# Fitting a nanobody to an acidic patch on arsenate reductase

A protein surface that mixes carboxylates with hydrophobic side chains poses a chemical problem. A binder must cover the nonpolar parts while compensating the charged groups for any water it displaces. The site considered here, on arsenate reductase from Pseudomonadota, is such a surface, and the binder is a nanobody. All structures and binding outcomes below are computed, not measured.

Target sequence: MSTVKIYGIKACDTMKKALTWLESHDIDFEFHDYKKTPIDEQSLEDWLSQVPWDELINKRGTTWRKLSDEDKSDIDNAKAIRLIQSNNSMIKRPVLKIDNQIHLGFKADSYAHLFETND

Starting nanobody: QVQLQESGGGLVQPGGSLRLSCAASGRIPPDGPMSWFRQAPGKEREFVAVAPKFYDMTFYADSVQGRFTVSRDDAKNTVYLQMNSLKPEDTAVYYCAIGVRTSSPRRSYYWGQGTQVTVSS

In silico complex, binder last:
């Protein structure tokens, strides 16, 4: 059975668009709200095996901008995990996971392609 | 199996309001979202609104956002659709549906019989 999980913060406008798309297209999915449940380290390790840390971190948000210069320097996967674990709001949203593959952000055309081949 | 019975449809003037109800009975899927769809004459059925079981959010088609409100009463196994500021374009048969998990990412649904809503001068 294919599994669909979507991760993010429910109050985000882009997150609402993604959730509306999934619901209106009859996709059965599990929603992980970072505000209710912190993301676990194993999930972050898996995601960072698929994408670079600087694609996963939302550098446009206030959480990133408030980091010290030391925090922003010499980032590798291990440091990125520690930074994200200290504040999950740094993760880009949504993260869509289909089985083990993740997809960052929301575009309706991209979601349509992802689910058309599985129908 | 599960049975879904819609009520509350009728004839209303533009700008008016209606409240639809849908009661579920029988073997109700425990985790299924409860949804409203509609079908206007000559058109495909379209999504209207959904109240998921496990999170405190509701979702709406763009065409009804801000005018329609979905809610559910789990104790009564009932979903409601409050329709305000109705337009002639809202004229359709409104269907209640409850989602069922399948072996694919897509849901199947159990469907109600539908209730007619007509918005006319």
């Amino acid at each position: 059975m294919s599994t669909v999980k979507i991760y993010g913060i429910k109050a985000c406008d882009t997150m609402k668009k993604a959730l509306t798309w999934l619901e209106s297209h009859d996709i059965d999915f599990e929603f992980h709200d970072y505000k209710k449940t912190p993301i676990d380290e194993q999930s972050l390790e898996d995601w960072l095996s698929q994408v670079p840390w600087d694609e996963l971190i939302n550098k446009r948000g206030t959480t990133w901008r408030k980091l010290s210069d030391e925090d922003k320097s010499d980032i590798d996967n291990a440091k990125a995990i520690r930074l994200i674990q200290s504040n999950n709001s740094m993760i880009k949203r949504p993260v869509l996971k289909i089985d083990n593959q993740i997809h960052l952000g929301f575009k309706a055309d991209s979601y349509a392609h992802l689910f058309e081949t599985n129908d | 199996q599960v049975q879904l019975q819609e009520s509350g449809g009728g004839l209303v003037q533009p700008g008016g309001s209606l409240r639809l109800s849908c009661a579920a009975s029988g073997r109700i899927p425990p985790d299924g979202p409860m949804s409203w769809f509609r079908q206007a004459p000559g058109k495909e059925r379209e999504f209207v609104a959904v109240a998921p079981k496990f999170y405190d959010m509701t979702f709406y088609a763009d065409s009804v956002q801000g005018r329609f409100t979905v809610s559910r009463d789990d104790a009564k196994n009932t979903v409601y659709l409050q329709m305000n500021s109705l337009k002639p374009e809202d004229t359709a048969v409104y269907y209640c549906a409850i989602g069922v998990r399948t072996s694919s990412p897509r849901r199947s649904y159990y469907w109600g019989q539908g209730t007619q809503v007509t918005v006319s001068s």

Residues are numbered sequentially along each chain, without an antibody numbering scheme. Every substitution is in the nanobody, and each step modifies the running best, initially the starting design.

## The CDR2 and CDR3 contacts

Step 1 combines Met57Trp, Phe59Arg and Pro105Asn. Met57 rests against target Lys10 and Leu19, and Phe59 against target Leu19, Thr20 and Glu23. Pro105 touches target Ser2 and shares a backbone hydrogen bond with target Asp28. With these substitutions, predicted affinity falls sharply. No reliable model of the complex emerges, so the loss cannot be traced to a particular contact.

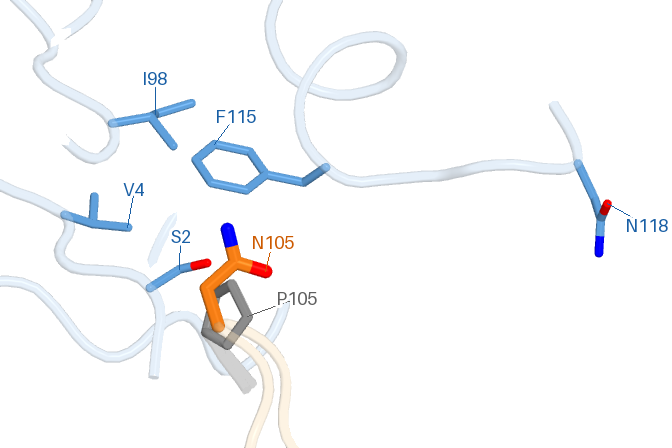
Pro105Asn near target Ser2, Val4 and Phe115, with the old side chain gray, the new one orange and target residues blue. Dashes in these pictures mark polar contacts in a single prediction; a bond that most other predictions lack is treated as absent in the text.

Step 2 makes Tyr55Phe, Asp56Asn and Ser103Asn. Tyr55 hydrogen-bonds to target Glu23 and lies against target Phe29 and Phe31. Asp56 only grazes target Lys10, as Ser103 does target Met1 and Ser2. Following these changes, the complex is predicted to be less stable, and its geometry is uncertain. Losing the tyrosine hydroxyl may contribute, but that change is not tested alone.

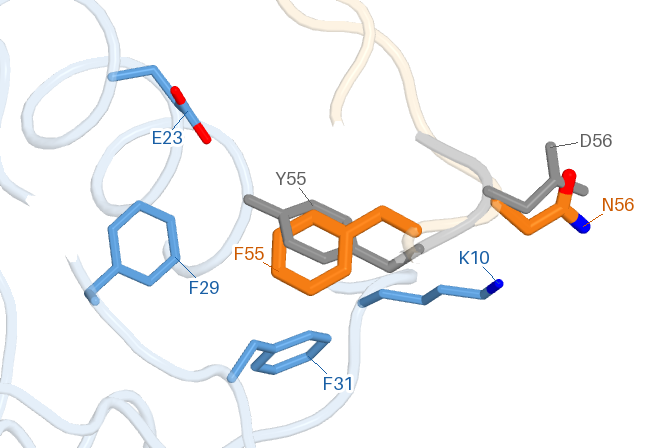
Tyr55Phe and Asp56Asn with target Lys10, Glu23, Phe29 and Phe31.

Step 3 makes Met57Leu, replacing the side chain that meets target Lys10 and Leu19. As far as predicted binding goes, it is detrimental. The variant cannot be placed with confidence; perhaps the shorter, branched leucine fits less well with CDR2 as it currently stands.

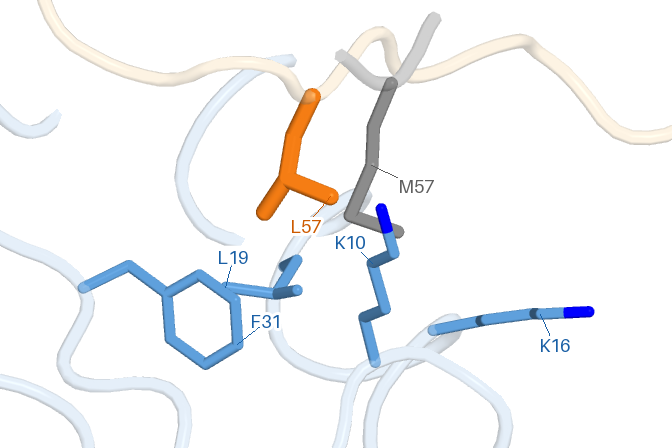
Met57Leu with target Lys10, Leu19 and Phe31.

Step 4 pairs Tyr55Arg with Arg107Lys. Tyr55 contacts target Glu23, Phe29 and Phe31. Arg107 forms salt bridges with target Glu23 and Asp28, lies along target Asp26 to Asp28, and shares a backbone hydrogen bond with Asp26. For this variant, computed affinity declines, with no dependable structure. Lysine keeps the charge but lacks arginine's broad, flat guanidinium group, which may matter, as may the lost tyrosine ring.

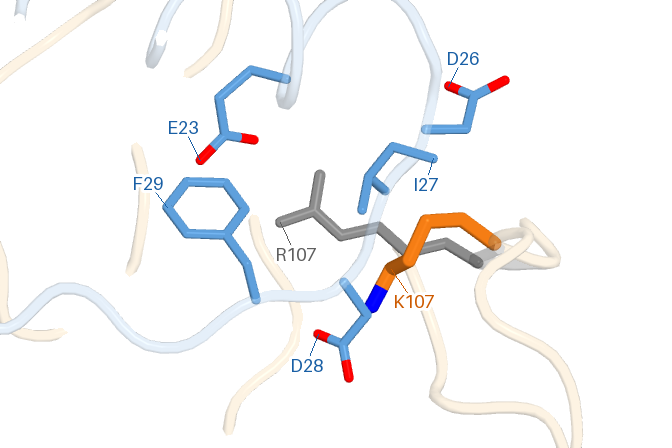
Arg107Lys laid onto the earlier pose, with target Glu23, Asp26 and Asp28.

Step 5 brings Tyr55Asn, Arg106Leu and Arg107Asn. Tyr55 and Arg107 have the contacts just described, and Arg106 forms a salt bridge with target Asp119. The predicted outcome, against the running best, is a large loss. The new contacts are unknown, but removing positive charges that face carboxylates is a plausible cause.

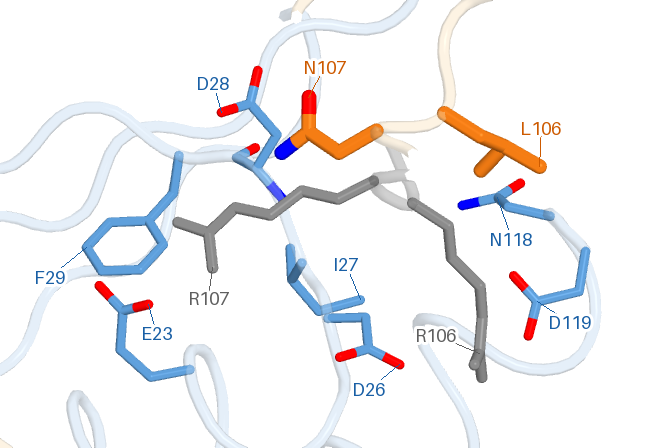
Arg107Asn and Arg106Leu laid onto the earlier pose, with target Glu23, Asp28 and Asp119.

## Around target Glu23

Step 6 applies Pro52Tyr and Met57Leu to the starting design. Pro52 scarcely reaches target Glu23, while Met57 lies against target Lys10 and Leu19. The pair helps predicted binding, and this variant becomes the running best.

The nanobody shifts on the target. Tyr52 hydrogen-bonds to target Glu23 and presses against it and Phe29, while Leu57 meets target Lys10 and Phe29. Binder Phe54 gains contact with target Phe29 and Phe31, binder Tyr55 gains a backbone hydrogen bond to target Lys10, and binder Arg107 stops packing against target Ile27. Since Met57Leu alone is unfavorable, the gain probably comes from Tyr52, whose ring and hydroxyl suit neighboring nonpolar and acidic groups.

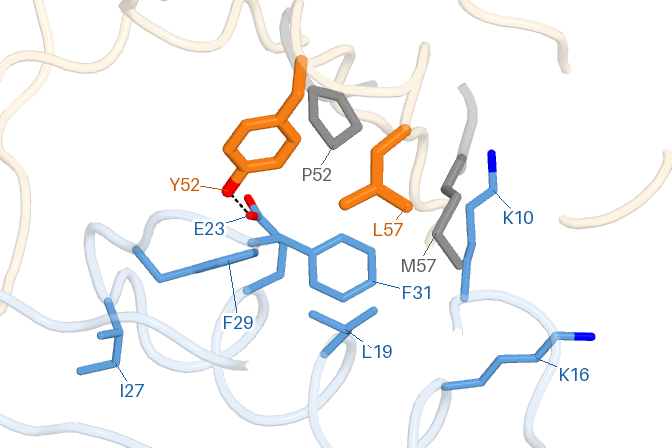
Pro52Tyr and Met57Leu with target Lys10, Leu19, Glu23 and Phe29.

Step 7 makes Arg107His. The arginine now forms a salt bridge with target Glu23, hydrogen-bonds to the backbone of target Asp26 and Ile27, and touches target Asp28. With histidine there, predicted affinity falls steeply, and no clear binding mode remains. Histidine is shorter and mostly uncharged at neutral pH, so it probably cannot replace the salt bridge.

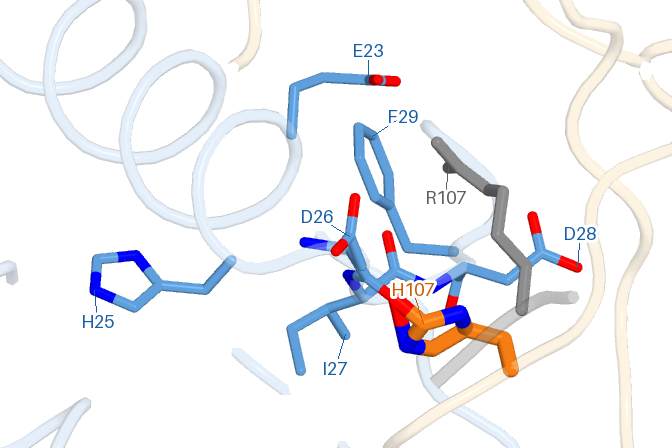
Arg107His with target Glu23, Asp26, Ile27 and Asp28.

Step 8 makes Phe59Ile, where the ring lies on the target helix at Leu19, Thr20 and Glu23. Following this substitution, the modelled complex is far more stable, and Ile59 is carried forward.

Isoleucine touches the same residues, so the differences appear elsewhere. Binder Tyr60 gains a backbone hydrogen bond to target Thr20, and binder Arg107 recovers its salt bridge with target Asp28, although binder Phe54 leaves target Phe29. A smaller hydrophobic side chain may let the nanobody settle more snugly against the helix.

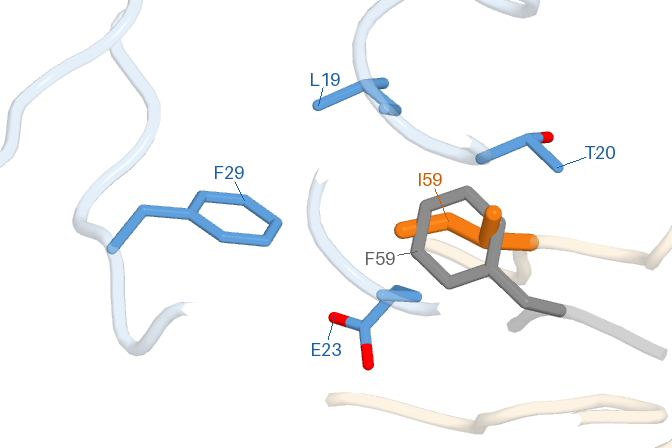
Phe59Ile with target Leu19, Thr20 and Glu23.

Step 9 makes Arg107Tyr, replacing the residue that pairs with target Glu23 and Asp28. For predicted binding, this is strongly detrimental, and the model gives no trustworthy arrangement. Tyrosine is large and can donate a hydrogen bond, but a neutral ring is probably a poor match for these carboxylates.

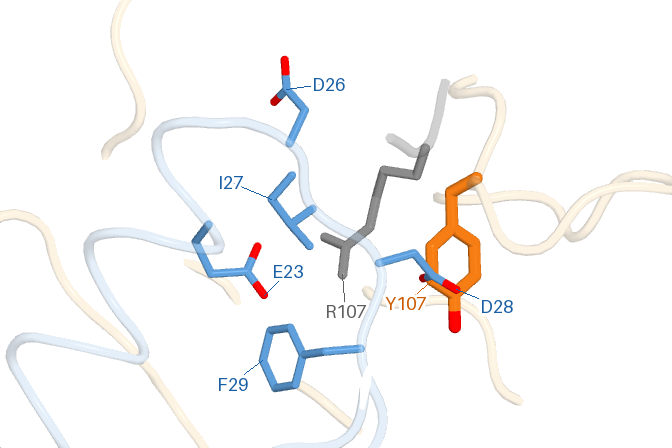
Arg107Tyr laid onto the earlier pose, with target Glu23, Asp26 and Asp28.

## The flanks near target Lys10 and Phe115

Step 10 pairs Tyr55Lys with Leu57Ser. Tyr55 now lies against target Phe31, Asp33 and Lys36, with hydrogen bonds to target Lys10 and the Asp33 backbone. Leu57 covers target Lys10 and Leu19. Compared with the running best, the computed result is a large loss.

Lys55 only brushes target Lys36, Ser57 hardly reaches target Lys10, and binder Tyr52 loses contact with target Phe29. Lost nonpolar packing is the likely cause, perhaps compounded by placing lysine near lysine.

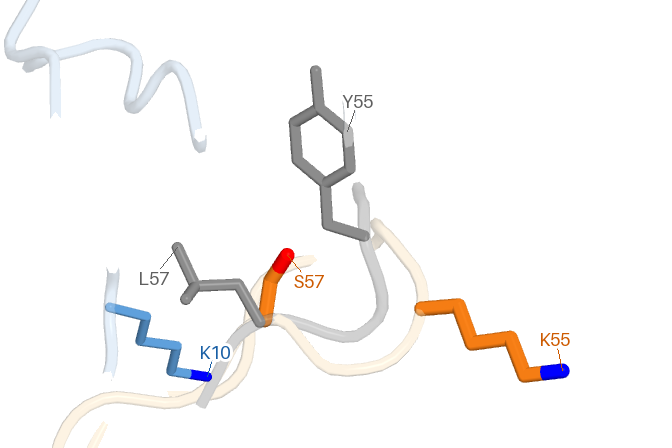
Tyr55Lys and Leu57Ser near target Lys10, with the old binder laid onto the new pose.

Step 11 combines Phe54Gly, Thr58Glu and Pro105Ile. Phe54 touches target Phe31, Thr58 has no lasting contact, and Pro105 meets target Ser2 and Phe115. Together they neither help nor hurt predicted binding appreciably, so the running best stays.

Ile105 adds contact with target Val4 and keeps the backbone bond to target Asp28, while Gly54 and Glu58 make no persistent contacts. Binder Tyr55 trades its links to target Lys10 and Asp33 for new ones to Glu30, Phe31 and Lys36. Packing gained at position 105 may offset packing lost at 54.

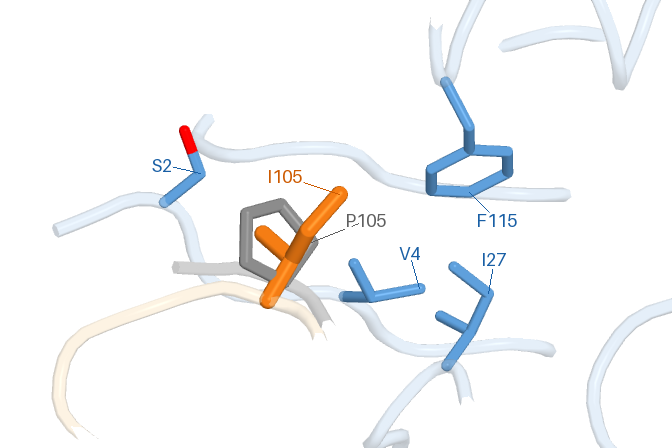
Pro105Ile with target Ser2, Val4, Ile27 and Phe115.

Step 12 makes Tyr52Leu, Ile59Phe and Pro105Phe. Tyr52 engages target Glu23 and Phe29, Ile59 sits on the target helix, and Pro105 meets target Ser2 and Phe115. The modified binder's predicted affinity falls a long way, and its placement is unresolved. Removing the Tyr52 hydroxyl and reversing step 8 could account for this, so little can be concluded about Phe105.

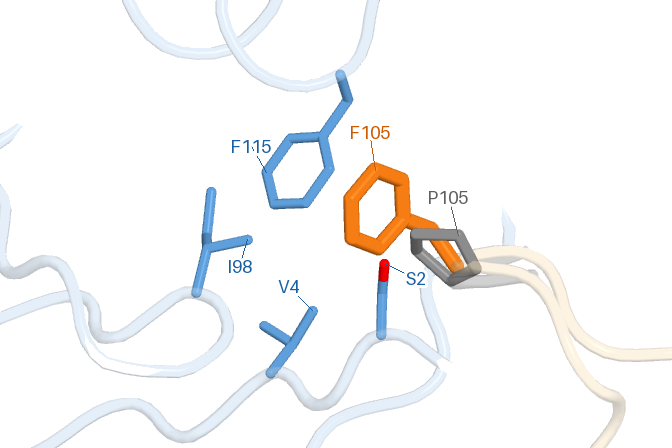
Pro105Phe with target Ser2, Val4 and Phe115.

## The carboxylates of target Glu23 and Asp28

Step 13 brings Val50Tyr, Arg101Asn and Arg107Asn. Val50 rests against target Glu23, Arg101 forms a salt bridge with target Asp28, and Arg107 pairs with both. Following these substitutions, the complex is expected to be much less stable. There is no reliable structure, but target Asp28 presumably loses its positive partners, and Tyr50 may crowd the interface.

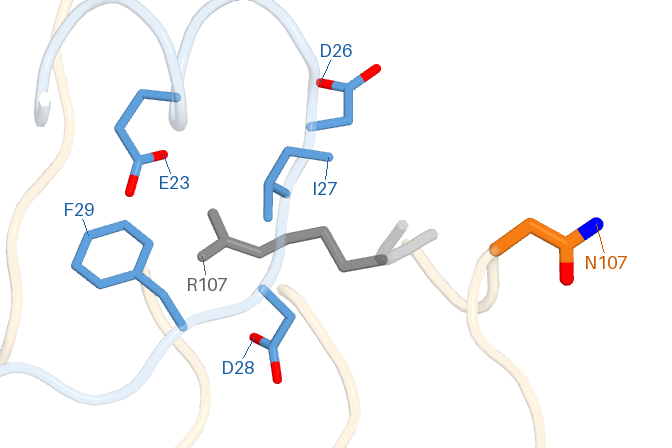
Arg107Asn laid onto the earlier pose, with target Glu23, Ile27 and Asp28.

Step 14 makes Tyr55Leu, Pro105Arg and Arg107Met. Tyr55 lies on target Phe31, Asp33 and Lys36, Pro105 on target Ser2 and Phe115, and Arg107 bridges the target carboxylates. As far as modelled binding goes, the set is highly detrimental, leaving no convincing pose. Methionine offers length without charge, and an arginine at 105 apparently does not rescue the combination.

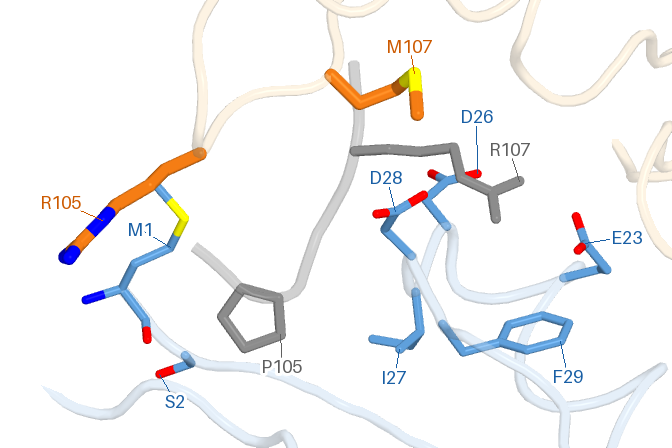
Pro105Arg and Arg107Met laid onto the earlier pose, with target Ser2, Glu23 and Asp28.

Step 15 combines Val50His, Asp56Gln and Arg101Asp. Val50 touches target Glu23, Asp56 grazes target Lys10, and Arg101 pairs with target Asp28. For this variant, predicted affinity declines severely, and contacts cannot be assigned. Asp101 may turn attraction into repulsion, although a larger residue at position 50 is again a possible contributor.

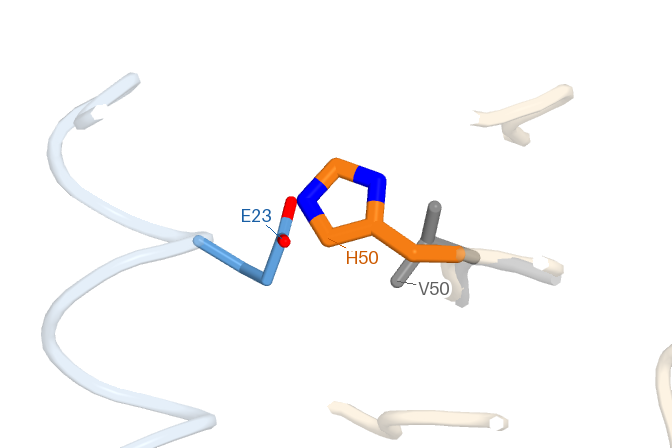
Val50His laid onto the earlier pose, beside target Glu23.

Step 16 pairs Leu57Ile with Arg107Thr. Leu57 covers target Lys10 and Leu19, while Arg107 spans target Glu23 and Asp28. The predicted outcome relative to the running best is a heavy loss, without a well-defined complex. Short, neutral threonine probably fails to engage those carboxylates, though Ile57 may share the responsibility.

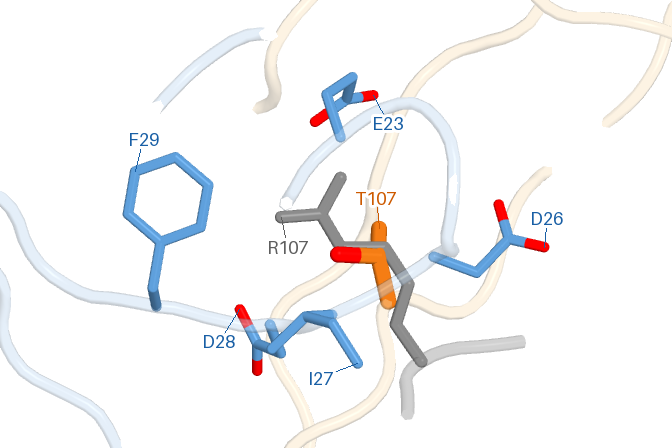
Arg107Thr with target Glu23, Asp26, Ile27 and Asp28.

## Where the target's termini meet

Step 17 makes Tyr52Asn, Leu57Ile and Pro105Tyr. Tyr52 contacts target Glu23 and Phe29, Leu57 meets target Lys10 and Leu19, and Pro105 touches target Ser2 and Phe115. The combination greatly hurts predicted binding.

Asn52 has no stable contact, and binder Tyr55 loses its bonds to target Lys10 and Asp33. However, Ile57 meets target Lys10, Phe29 and Phe31, Tyr105 covers target Val4, Ile27, Phe115 and Asn118, and binder Asp56 gains a salt bridge with target Lys10. Losing Tyr52 may outweigh these additions, a reminder that new contacts need not mean a better prediction.

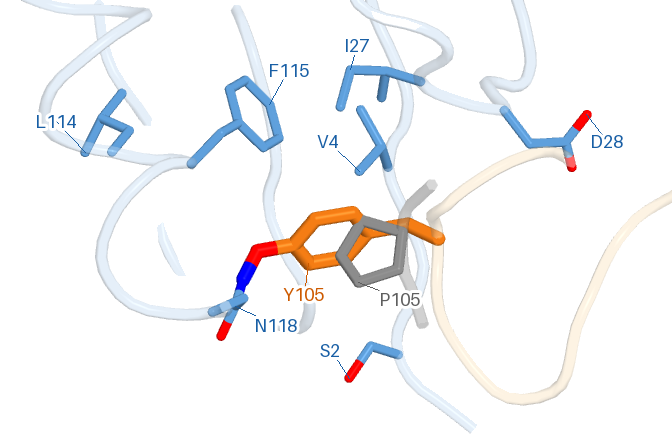
Pro105Tyr with target Val4, Ile27, Phe115 and Asn118.

Step 18 combines Gly32Pro, Thr58Glu and Pro105Ile. Neither Gly32, in CDR1, nor Thr58 contacts the target consistently, while Pro105 meets target Ser2 and Phe115. Through these substitutions, predicted affinity rises, and the variant becomes the running best.

Ile105 reaches target Ser2, Val4, Phe115, Asn118 and Asp119, retaining the backbone bond to target Asp28. Binder Tyr55 rearranges as in step 11, and Pro32 and Glu58 form no lasting contacts. Step 11 shares Thr58Glu and Pro105Ile yet is neutral, so the difference lies in keeping Phe54, adding Pro32, or both. Proline might stiffen CDR1, but the contacts do not settle the question.

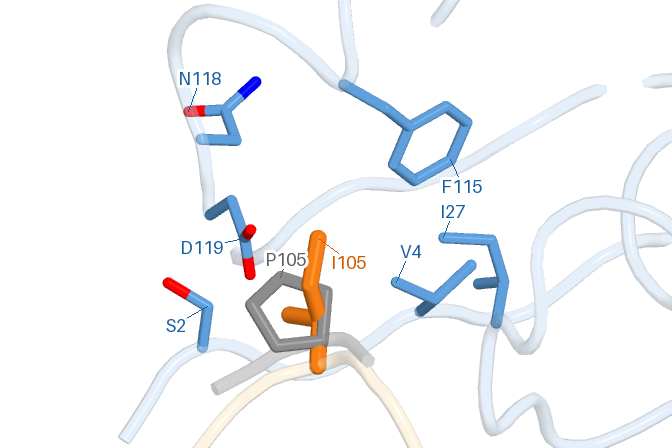
Pro105Ile with target Ser2, Val4, Phe115, Asn118 and Asp119.

## The whole interface

The design from step 18 is the best overall and is predicted to bind far better than the start. It carries Gly32Pro, Pro52Tyr, Met57Leu, Thr58Glu, Phe59Ile and Pro105Ile.

Final nanobody: QVQLQESGGGLVQPGGSLRLSCAASGRIPPDPPMSWFRQAPGKEREFVAVAYKFYDLEIYADSVQGRFTVSRDDAKNTVYLQMNSLKPEDTAVYYCAIGVRTSSIRRSYYWGQGTQVTVSS

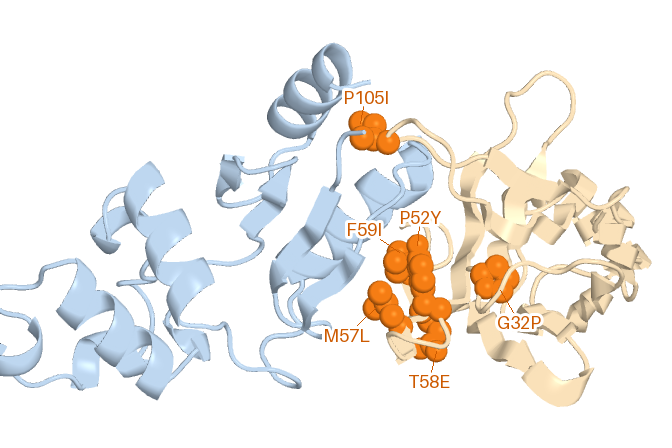
The final complex, with the target pale blue, the binder pale orange and side chains that differ from the start as orange spheres.

The predictions favor a positively charged CDR3 facing the target's carboxylates. The clearest case is binder Arg107, which joins target Glu23 and Asp28 and bonds to the backbone between them; every variant replacing it fares worse. Binder Arg101 and Arg106 pair with target Asp28 and Asp119, respectively, though neither is tested alone.

In CDR2, the predictions favor tyrosine at 52 beside target Glu23 and Phe29, and isoleucine over phenylalanine at 59 against the helix. They also support keeping binder Tyr55, a small Val50 and a hydrophobic residue at 57, where leucine succeeds only alongside Tyr52. At binder position 105, isoleucine appears to suit the patch around target Val4 and Phe115, although its benefit is seen only in combination. The changes to avoid are those that remove or reverse CDR3's positive charges, or that trade CDR2's packing side chains for small polar or charged ones.